# Reading an Antibody Interface on the Ribosomal Silencing Factor RsfS

Target, RsfS from Bacillales: MTLDLVEVAKLAVQAAEEKKAVRPVILDIQGLSVIADYFVIASGHSEKQVQSIATGVKDSLEEAGVHVRGVEGYDQGRWVLIDAGDVVIHIFHRDERDFYDLERLWGDAKTVGVQ

Starting antibody Fv, VH then VL: VH: EVKLEESGGGLVQPGGSMKLSCAASGFSFSGQIDDWVRQSPEKGLEWVAEIYDVLGIPAIHYAESVKGRFTVSRDDSKSSVYLQMNSLRAEDTGIYYCSGGNQMYWGQGTLVTVSA VL: QVVLTQSPGIMSASPGEKVTITCSASSSVSKIYWFQQKPGTSPKLWIYSTSNLISGVPARFRGSGSGTSYSLTISRMEAEDAATYYCQQQGSNTITFGGGTKLEIK

Predicted starting complex, target first:
Amino acid sequence: MTLDLVEVAKLAVQAAEEKKAVRPVILDIQGLSVIADYFVIASGHSEKQVQSIATGVKDSLEEAGVHVRGVEGYDQGRWVLIDAGDVVIHIFHRDERDFYDLERLWGDAKTVGVQ
Amino acid sequence: EVKLEESGGGLVQPGGSMKLSCAASGFSFSGQIDDWVRQSPEKGLEWVAEIYDVLGIPAIHYAESVKGRFTVSRDDSKSSVYLQMNSLRAEDTGIYYCSGGNQMYWGQGTLVTVSA
Amino acid sequence: QVVLTQSPGIMSASPGEKVTITCSASSSVSKIYWFQQKPGTSPKLWIYSTSNLISGVPARFRGSGSGTSYSLTISRMEAEDAATYYCQQQGSNTITFGGGTKLEIK
Repeated sequence: MTLDLVEVAKLAVQAAEEKKAVRPVILDIQGLSVIADYFVIASGHSEKQVQSIATGVKDSLEEAGVHVRGVEGYDQGRWVLIDAGDVVIHIFHRDERDFYDLERLWGDAKTVGVQ
Repeated sequence: EVKLEESGGGLVQPGGSMKLSCAASGFSFSGQIDDWVRQSPEKGLEWVAEIYDVLGIPAIHYAESVKGRFTVSRDDSKSSVYLQMNSLRAEDTGIYYCSGGNQMYWGQGTLVTVSA
Repeated sequence: QVVLTQSPGIMSASPGEKVTITCSASSSVSKIYWFQQKPGTSPKLWIYSTSNLISGVPARFRGSGSGTSYSLTISRMEAEDAATYYCQQQGSNTITFGGGTKLEIK
């Protein structure tokens, strides 16, 4: 069974919400990058919660047949990167999210509505 | 210990070109946001350009005053960021800093002087 | 394009005085960053996201504000606080600095 890319991004958001992630968003970066199509950005209040969110997202994607190529930053729990190919998931500690503000950096990207 | 070092500054004629380099060490985390910021007595601090690059996915922005003339680029294999400056003008004169980690870390600056 | 106007441009304060530096934005912004710079050195990020002190910044510093009006406050001036302070906003496609406030010790 194969999900299209926006559905992969939405599944990541659902998984993050199950772990009580703060303000998960999907950025449509098609046309802004040839390497990936969507960013998912969410945050947790603590390093432990960030790790829990990241594990939840990775497990949910893999259960749905989505190949996760790699995970970076898990041990620190400050900025975890989950590489699902054309969908890249960013799970931040809330302080790091405010500090790096990737949504500003990709401000030309369209936000995809989540349900 | 994070260390940034700019190089490549000097004297250049109006209309000329120059390439600045910023070498980084002590960074252990990809996904850095790097900026070029310049400073002059007349204008104070002025942001020039930024590049964010994680997993080869760049976001690049320029100040309006340099757009079309300056190009920022990044070589992760050399832990370096570059600023190619073309069509230089007198108002581009200043100390050029590179910064990393969304301006958490700063180099000591390299002086660029644009004068006939 | 957001223009940041700092006030005052230059000020002096005696040790122990409360210092307030303001940063006004030409249109509403969500947060402001503050930098400290001493002569002959690079700027240092001092306060991020309006009110969060960078590690090592003395607790006498405080950032506050919202919308178009932001401030940096030093509850009791110390000699080491003499520096130029810049505010900054980070927008979608551009970053702008205020003109700076030079703070001198009396």

RsfS is known for binding the large ribosomal subunit and keeping it from joining the small one. No one measured binding here: every structure and every effect below was computed by a predictive model. Residues are numbered sequentially along each chain.

## The site

The target offered a mostly nonpolar surface with charges at its edges. Strand residues F39, W79 and L81 lay near helix residues F99, Y100, L102 and L105, with W106 in the loop that follows. R104 and D101 supplied charge.

In the starting model, VH covered most of this surface. Its CDR-H2 residues Y52, V54, L55 and I57 met the nonpolar patch, while E50 formed a salt bridge with target R104. CDR-H3 residues N102 and M104 reached F99. VL worked at the edge, where K31 paired with target D101 and Q90 hydrogen-bonded to R104.

## CDR-H2, the central loop

The first mutant, VH L55V/VL G91R, was predicted to be harmful. VH L55 had rested against target L81 and D83, and VL G91 had only grazed R104. Neither new residue was placed with confidence. Valine is smaller than leucine and may have filled the space near L81 less well, but the two edits cannot be separated. The starting design remained the current lead.

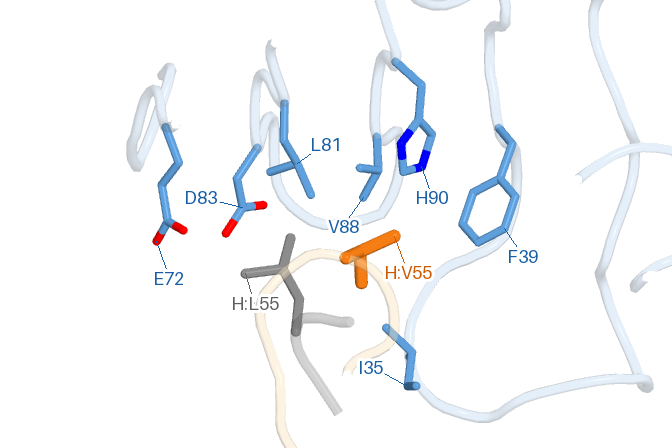
VH L55V near target L81, D83 and V88, with the old side chain in gray, the new one in orange and the target's residues in blue. Here and below, any dashes link polar atoms that lie close in one sampled model; a bond that most other predictions lack is treated as absent in the text.

VH Y52F came next, alone, and was predicted to be strongly helpful. Y52 had touched target W79, L102 and L105. F52 kept all three and added W106, while VL K31 and S49 gained contacts with D98. Losing the polar hydroxyl probably suited these largely nonpolar surroundings. This mutant became the current lead.

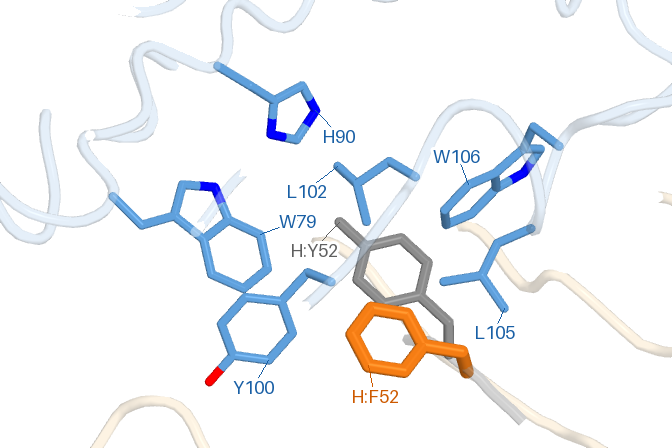
VH Y52F among target W79, L102, L105 and W106.

VH V54Y, also a single edit, was predicted to be strongly harmful. V54 had sat against target L81, and the model could not settle Y54 in a reliable position. Tyrosine is much larger than valine, so crowding is a plausible cause. The current lead was unchanged.

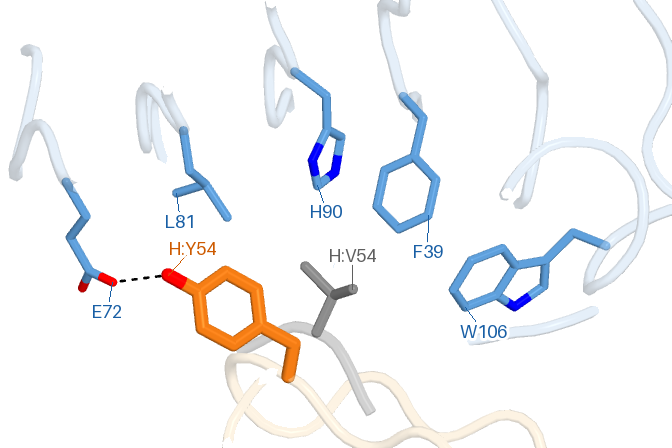
VH V54Y near target F39, L81, H90 and W106.

The mutant VH E50M/F52Y was predicted to be strongly harmful. It put back the tyrosine hydroxyl at 52 and replaced E50, the partner of target R104, with an uncharged residue. Neither side chain was modelled reliably. Undoing Y52F probably accounts for part of the loss; the share due to E50M is unknown. The lead kept E50 and F52.

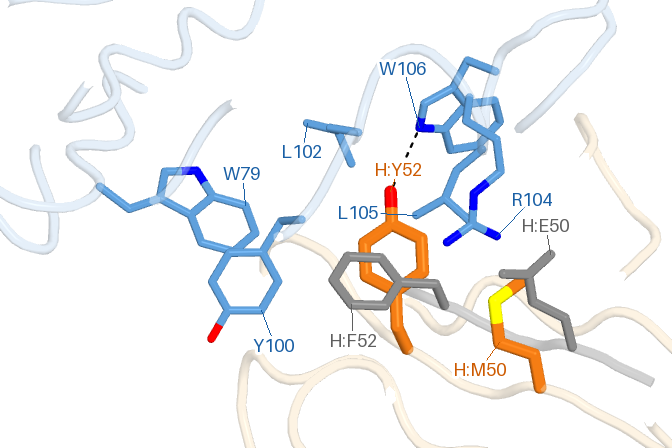
VH E50M and F52Y near target W79, R104, L105 and W106.

VH E50D/I57L was likewise predicted to be strongly harmful. E50 had bridged to target R104, and I57 had nestled among I35, A36, F39 and W106. The model gave no dependable placement for either replacement. Aspartate keeps the negative charge but is shorter, so it may have reached R104 less well. I57L may also have contributed, and the lead stood.

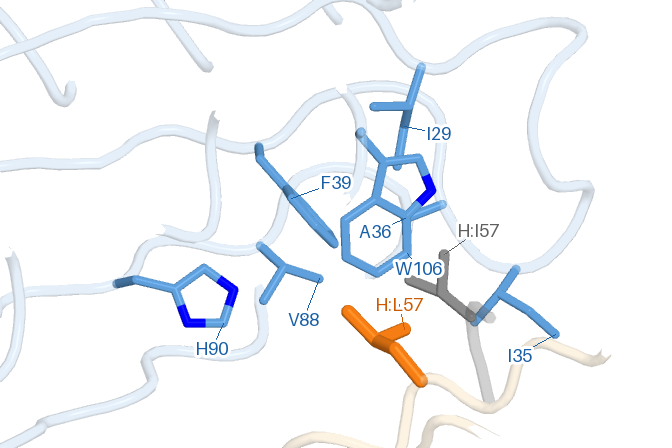
VH I57L among target I35, A36, F39 and W106.

## CDR-H2 and the VL edge

VH F52D/VL S92Y was predicted to be strongly harmful. F52 had been surrounded by target W79, L102, L105 and W106, whereas VL S92 had made only slight contact with R104 and G107. The new contacts could not be read with confidence. A negative charge at 52 is a poor match for mostly nonpolar neighbors, though S92Y may have added to the harm. The lead was retained.

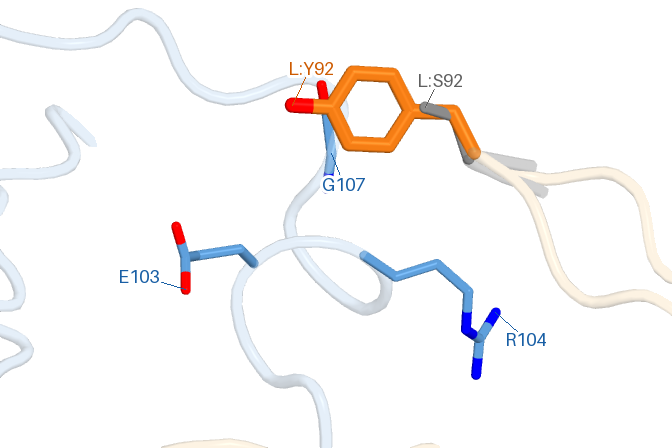
VL S92Y, laid onto the earlier design's pose, near target R104 and G107.

In VH P58W/VL S49H, the effect was predicted to be strongly harmful. P58 had lightly met target W106, and the side chain of S49 had hydrogen-bonded to D98. Neither new residue had a trustworthy position. Histidine is bulkier than serine and may have disturbed the contact with D98, but P58W could equally be to blame. Neither edit was kept.

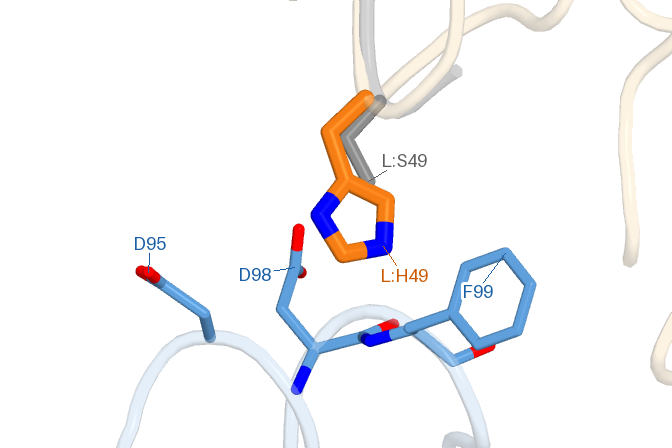
VL S49H, laid onto the earlier design's pose, near target D95, D98 and F99.

VH V54I/VL Q90R was predicted to be helpful. I54 touched target F39, W79, H90 and W106, where V54 had met L81. R90 stayed against R104 but lost Q90's hydrogen bond, and E50 lost its contact with L105. The slightly larger nonpolar side chain at 54 may have helped, but the pair was never split. Both edits entered the current lead.

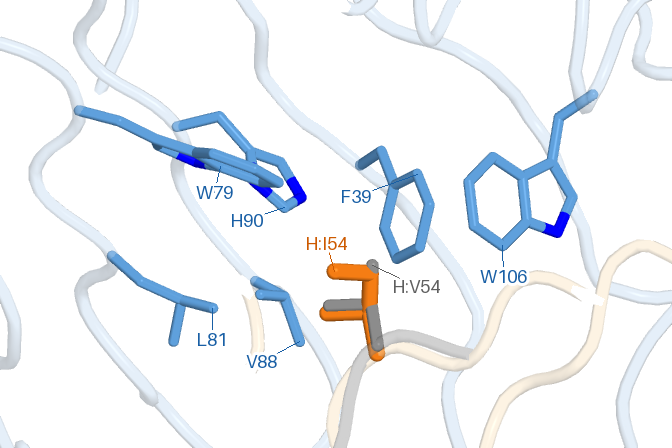
VH V54I near target F39, W79, H90 and W106.

VH E50D/I54L was predicted to be strongly harmful. E50 had held its salt bridge with target R104, and I54 had lain against F39, W79, H90 and W106. Both replacements lacked a reliable pose. Aspartate's shorter reach is again a possible reason, while leucine's different branching at 54 leaves a second suspect. The lead kept E50 and I54.

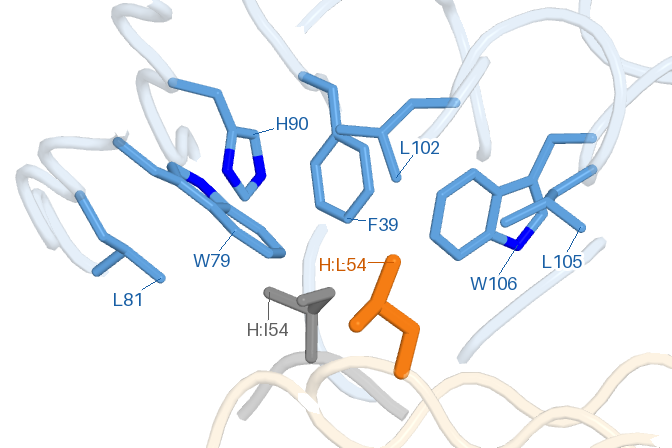
VH I54L near target F39, W79, H90 and W106.

## CDR-H1 and CDR-L3

VH S30Y/E50V was predicted to be harmful. Y30 still touched target W79, but the backbone hydrogen bond from position 30 to Y100 was gone. V50 met L105 and gave up the salt bridge with R104. I54 also lost F39, W79 and H90, while I33 gained Y100 and L105. Leaving R104 without its charged partner may have cost the most. The lead was not replaced.

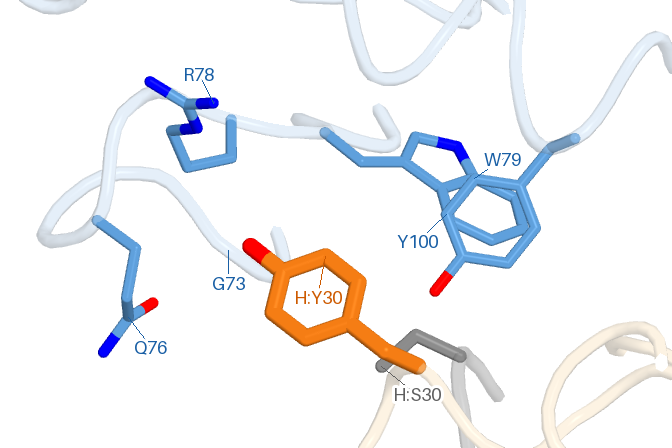
VH S30Y near target G73, W79 and Y100.

VL R90D/S92R was predicted to be strongly harmful. R90 had lain along target R104, with S92 just within reach of the same residue. Neither new side chain was confidently placed. Simple charge matching would have favored aspartate beside R104, so the contacts do not explain this result. The lead kept R90 and S92.

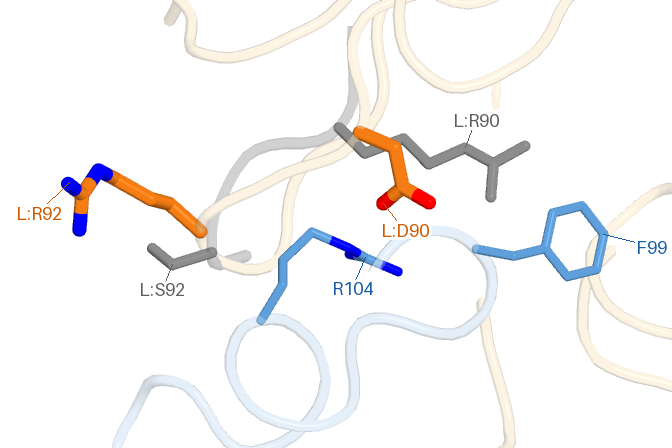
VL R90D and S92R, laid onto the earlier design's pose, near target F99 and R104.

## CDR-H3 and CDR-L1

VH N102M/VL K31N was predicted to be helpful. N102's side chain had hydrogen-bonded to the backbone of target F99; M102 lost that bond but still touched F99 and Y100. N31 made no lasting contact, which ended K31's salt bridge with D101 and its hydrogen bond to the backbone of D98. Methionine's nonpolar side chain may suit the two aromatic residues, although the edits were not tested apart. Both joined the lead.

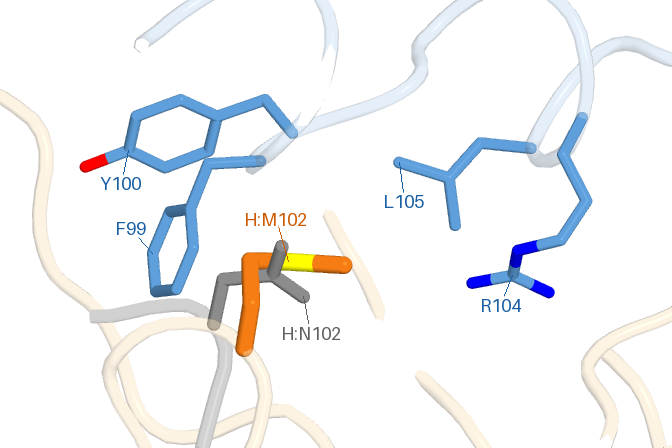
VH N102M near target F99, Y100 and L105.

## CDR-H1, beside W79

VH S30M, a single edit, was predicted to be helpful. S30 had touched target W79 and hydrogen-bonded to Y100. M30 gave up those hydrogen bonds, kept W79 and added L81. A longer, nonpolar side chain probably suits W79 and L81 better than a small polar one. M30 became part of the current lead.

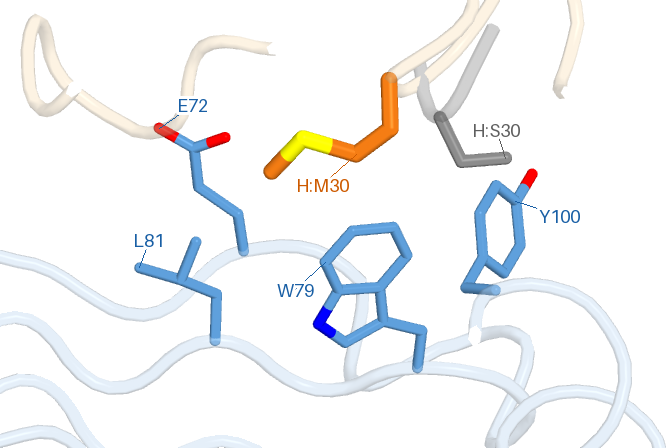
VH S30M near target W79, L81 and Y100.

## CDR-H2 and its neighbors

VH I54V/P58F was predicted to be helpful. V54 retained target F39, H90 and W106 but lost W79 and L102. F58 only brushed W106 and no longer made P58's backbone hydrogen bond to it, while H61 gained L105. Direct contacts became fewer overall, so they do not explain the gain. The new lead carried V54 and F58.

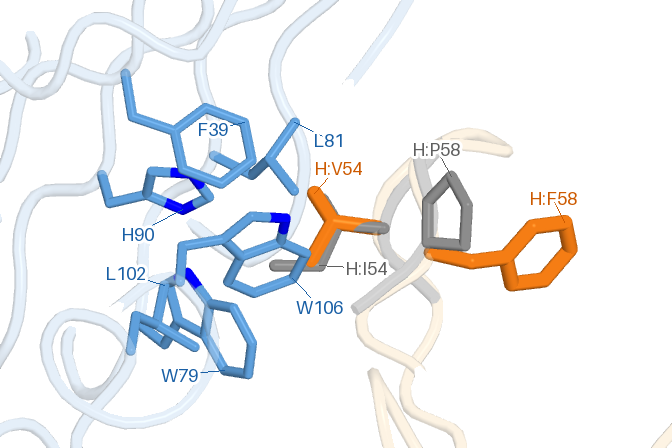
VH I54V and P58F near target F39, W79, H90 and W106.

VH F52G/V54I was predicted to be strongly harmful. F52 had met target W79, Y100, L105 and W106; G52 retained only faint contact with L105 and W106. I54 regained W79, and I33 gained Y100 and L105. Glycine has no side chain to fill the space left by phenylalanine, which probably outweighed those gains. The lead kept F52 and V54.

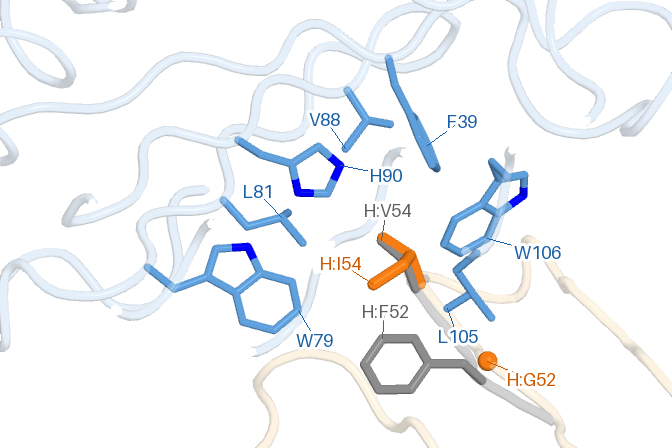
VH F52G and V54I near target W79, L105 and W106.

VH F52G/G101N was also predicted to be strongly harmful. It removed the same aromatic ring from beside target W79, Y100, L105 and W106, and it enlarged G101, which had only skimmed F99. Neither position was modelled with confidence. The missing ring is a likely cause, but G101N cannot be cleared. The lead did not change.

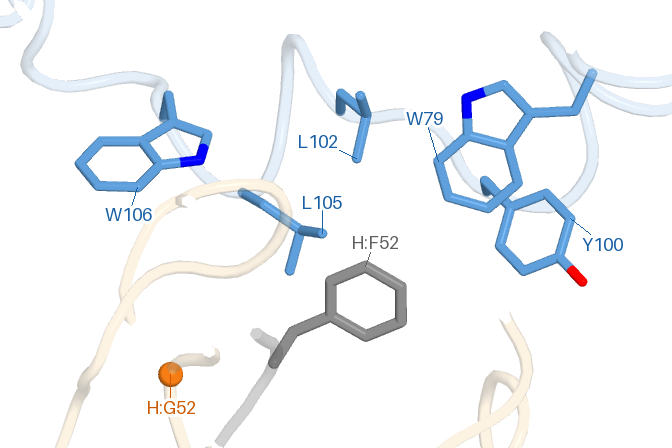
VH F52G near target W79, Y100, L105 and W106.

VH F52L/VL G91L was predicted to be strongly harmful. Leucine is nonpolar like phenylalanine but has no aromatic ring. G91's backbone had hydrogen-bonded to target R104. No dependable contacts emerged for either new residue. The lost ring may matter beside W79, Y100 and W106, though G91L could share the blame. The lead stayed as it was.

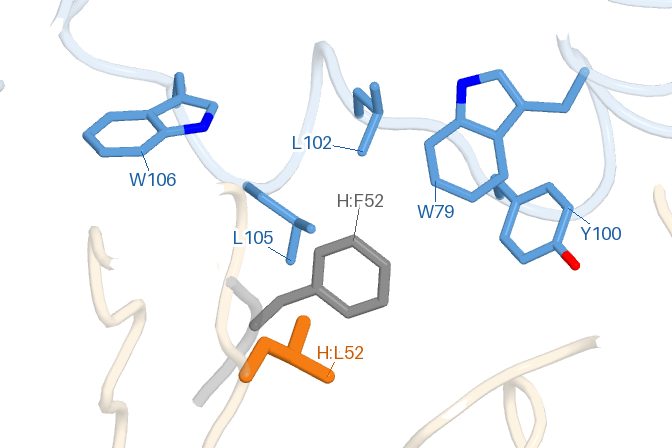
VH F52L near target W79, Y100, L105 and W106.

## The best design

The best design overall was the lead set by VH I54V/P58F. It was predicted to be strongly improved over the start, from which it differed by VH S30M, Y52F, P58F and N102M and VL K31N and Q90R. Position 54 had returned to its original valine.

Best design, VH then VL: VH: EVKLEESGGGLVQPGGSMKLSCAASGFSFMGQIDDWVRQSPEKGLEWVAEIFDVLGIFAIHYAESVKGRFTVSRDDSKSSVYLQMNSLRAEDTGIYYCSGGMQMYWGQGTLVTVSA VL: QVVLTQSPGIMSASPGEKVTITCSASSSVSNIYWFQQKPGTSPKLWIYSTSNLISGVPARFRGSGSGTSYSLTISRMEAEDAATYYCQQRGSNTITFGGGTKLEIK

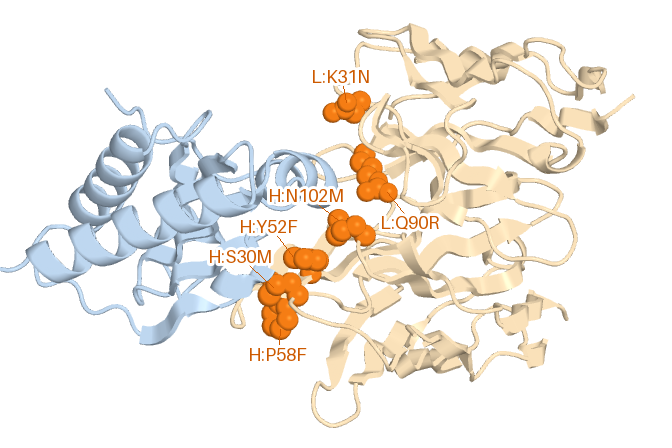
The whole complex, with the target in pale blue, the binder in pale orange and the side chains that differ from the start as orange spheres.

## What this target wants from a binder

The predictions favor a nonpolar VH center framed by a few polar contacts. Position 52 carries the clearest lesson. Phenylalanine beat tyrosine in a single edit, and aspartate, glycine and leucine all did badly, though each came with a second edit. An aromatic ring without a hydroxyl is the best choice here.

At VH 54, a compact branched residue is favored: valine and isoleucine both appeared in successful leads, while tyrosine alone was strongly harmful. Leucine also failed, but alongside E50D. At VH 30, methionine has direct support from a single edit. At VH 102, methionine is favored with less certainty because it arrived with K31N.

Keep glutamate at VH 50, facing target R104. Methionine, aspartate and valine all accompanied losses, though never alone. L55 and I57 also look worth keeping, on the evidence of one paired trial each.

On VL, the predictions favor keeping S49, G91 and S92, again from paired edits only. R90 was accepted and D90 was not, so charge matching alone is a poor guide beside R104. The lysine at VL 31 appears dispensable, at least when VH 102 is methionine. At VH 58, phenylalanine was accepted with I54V and tryptophan failed with S49H, so that position remains unsettled.

Above all, avoid putting charge at VH 52, removing its ring, or crowding VH 54.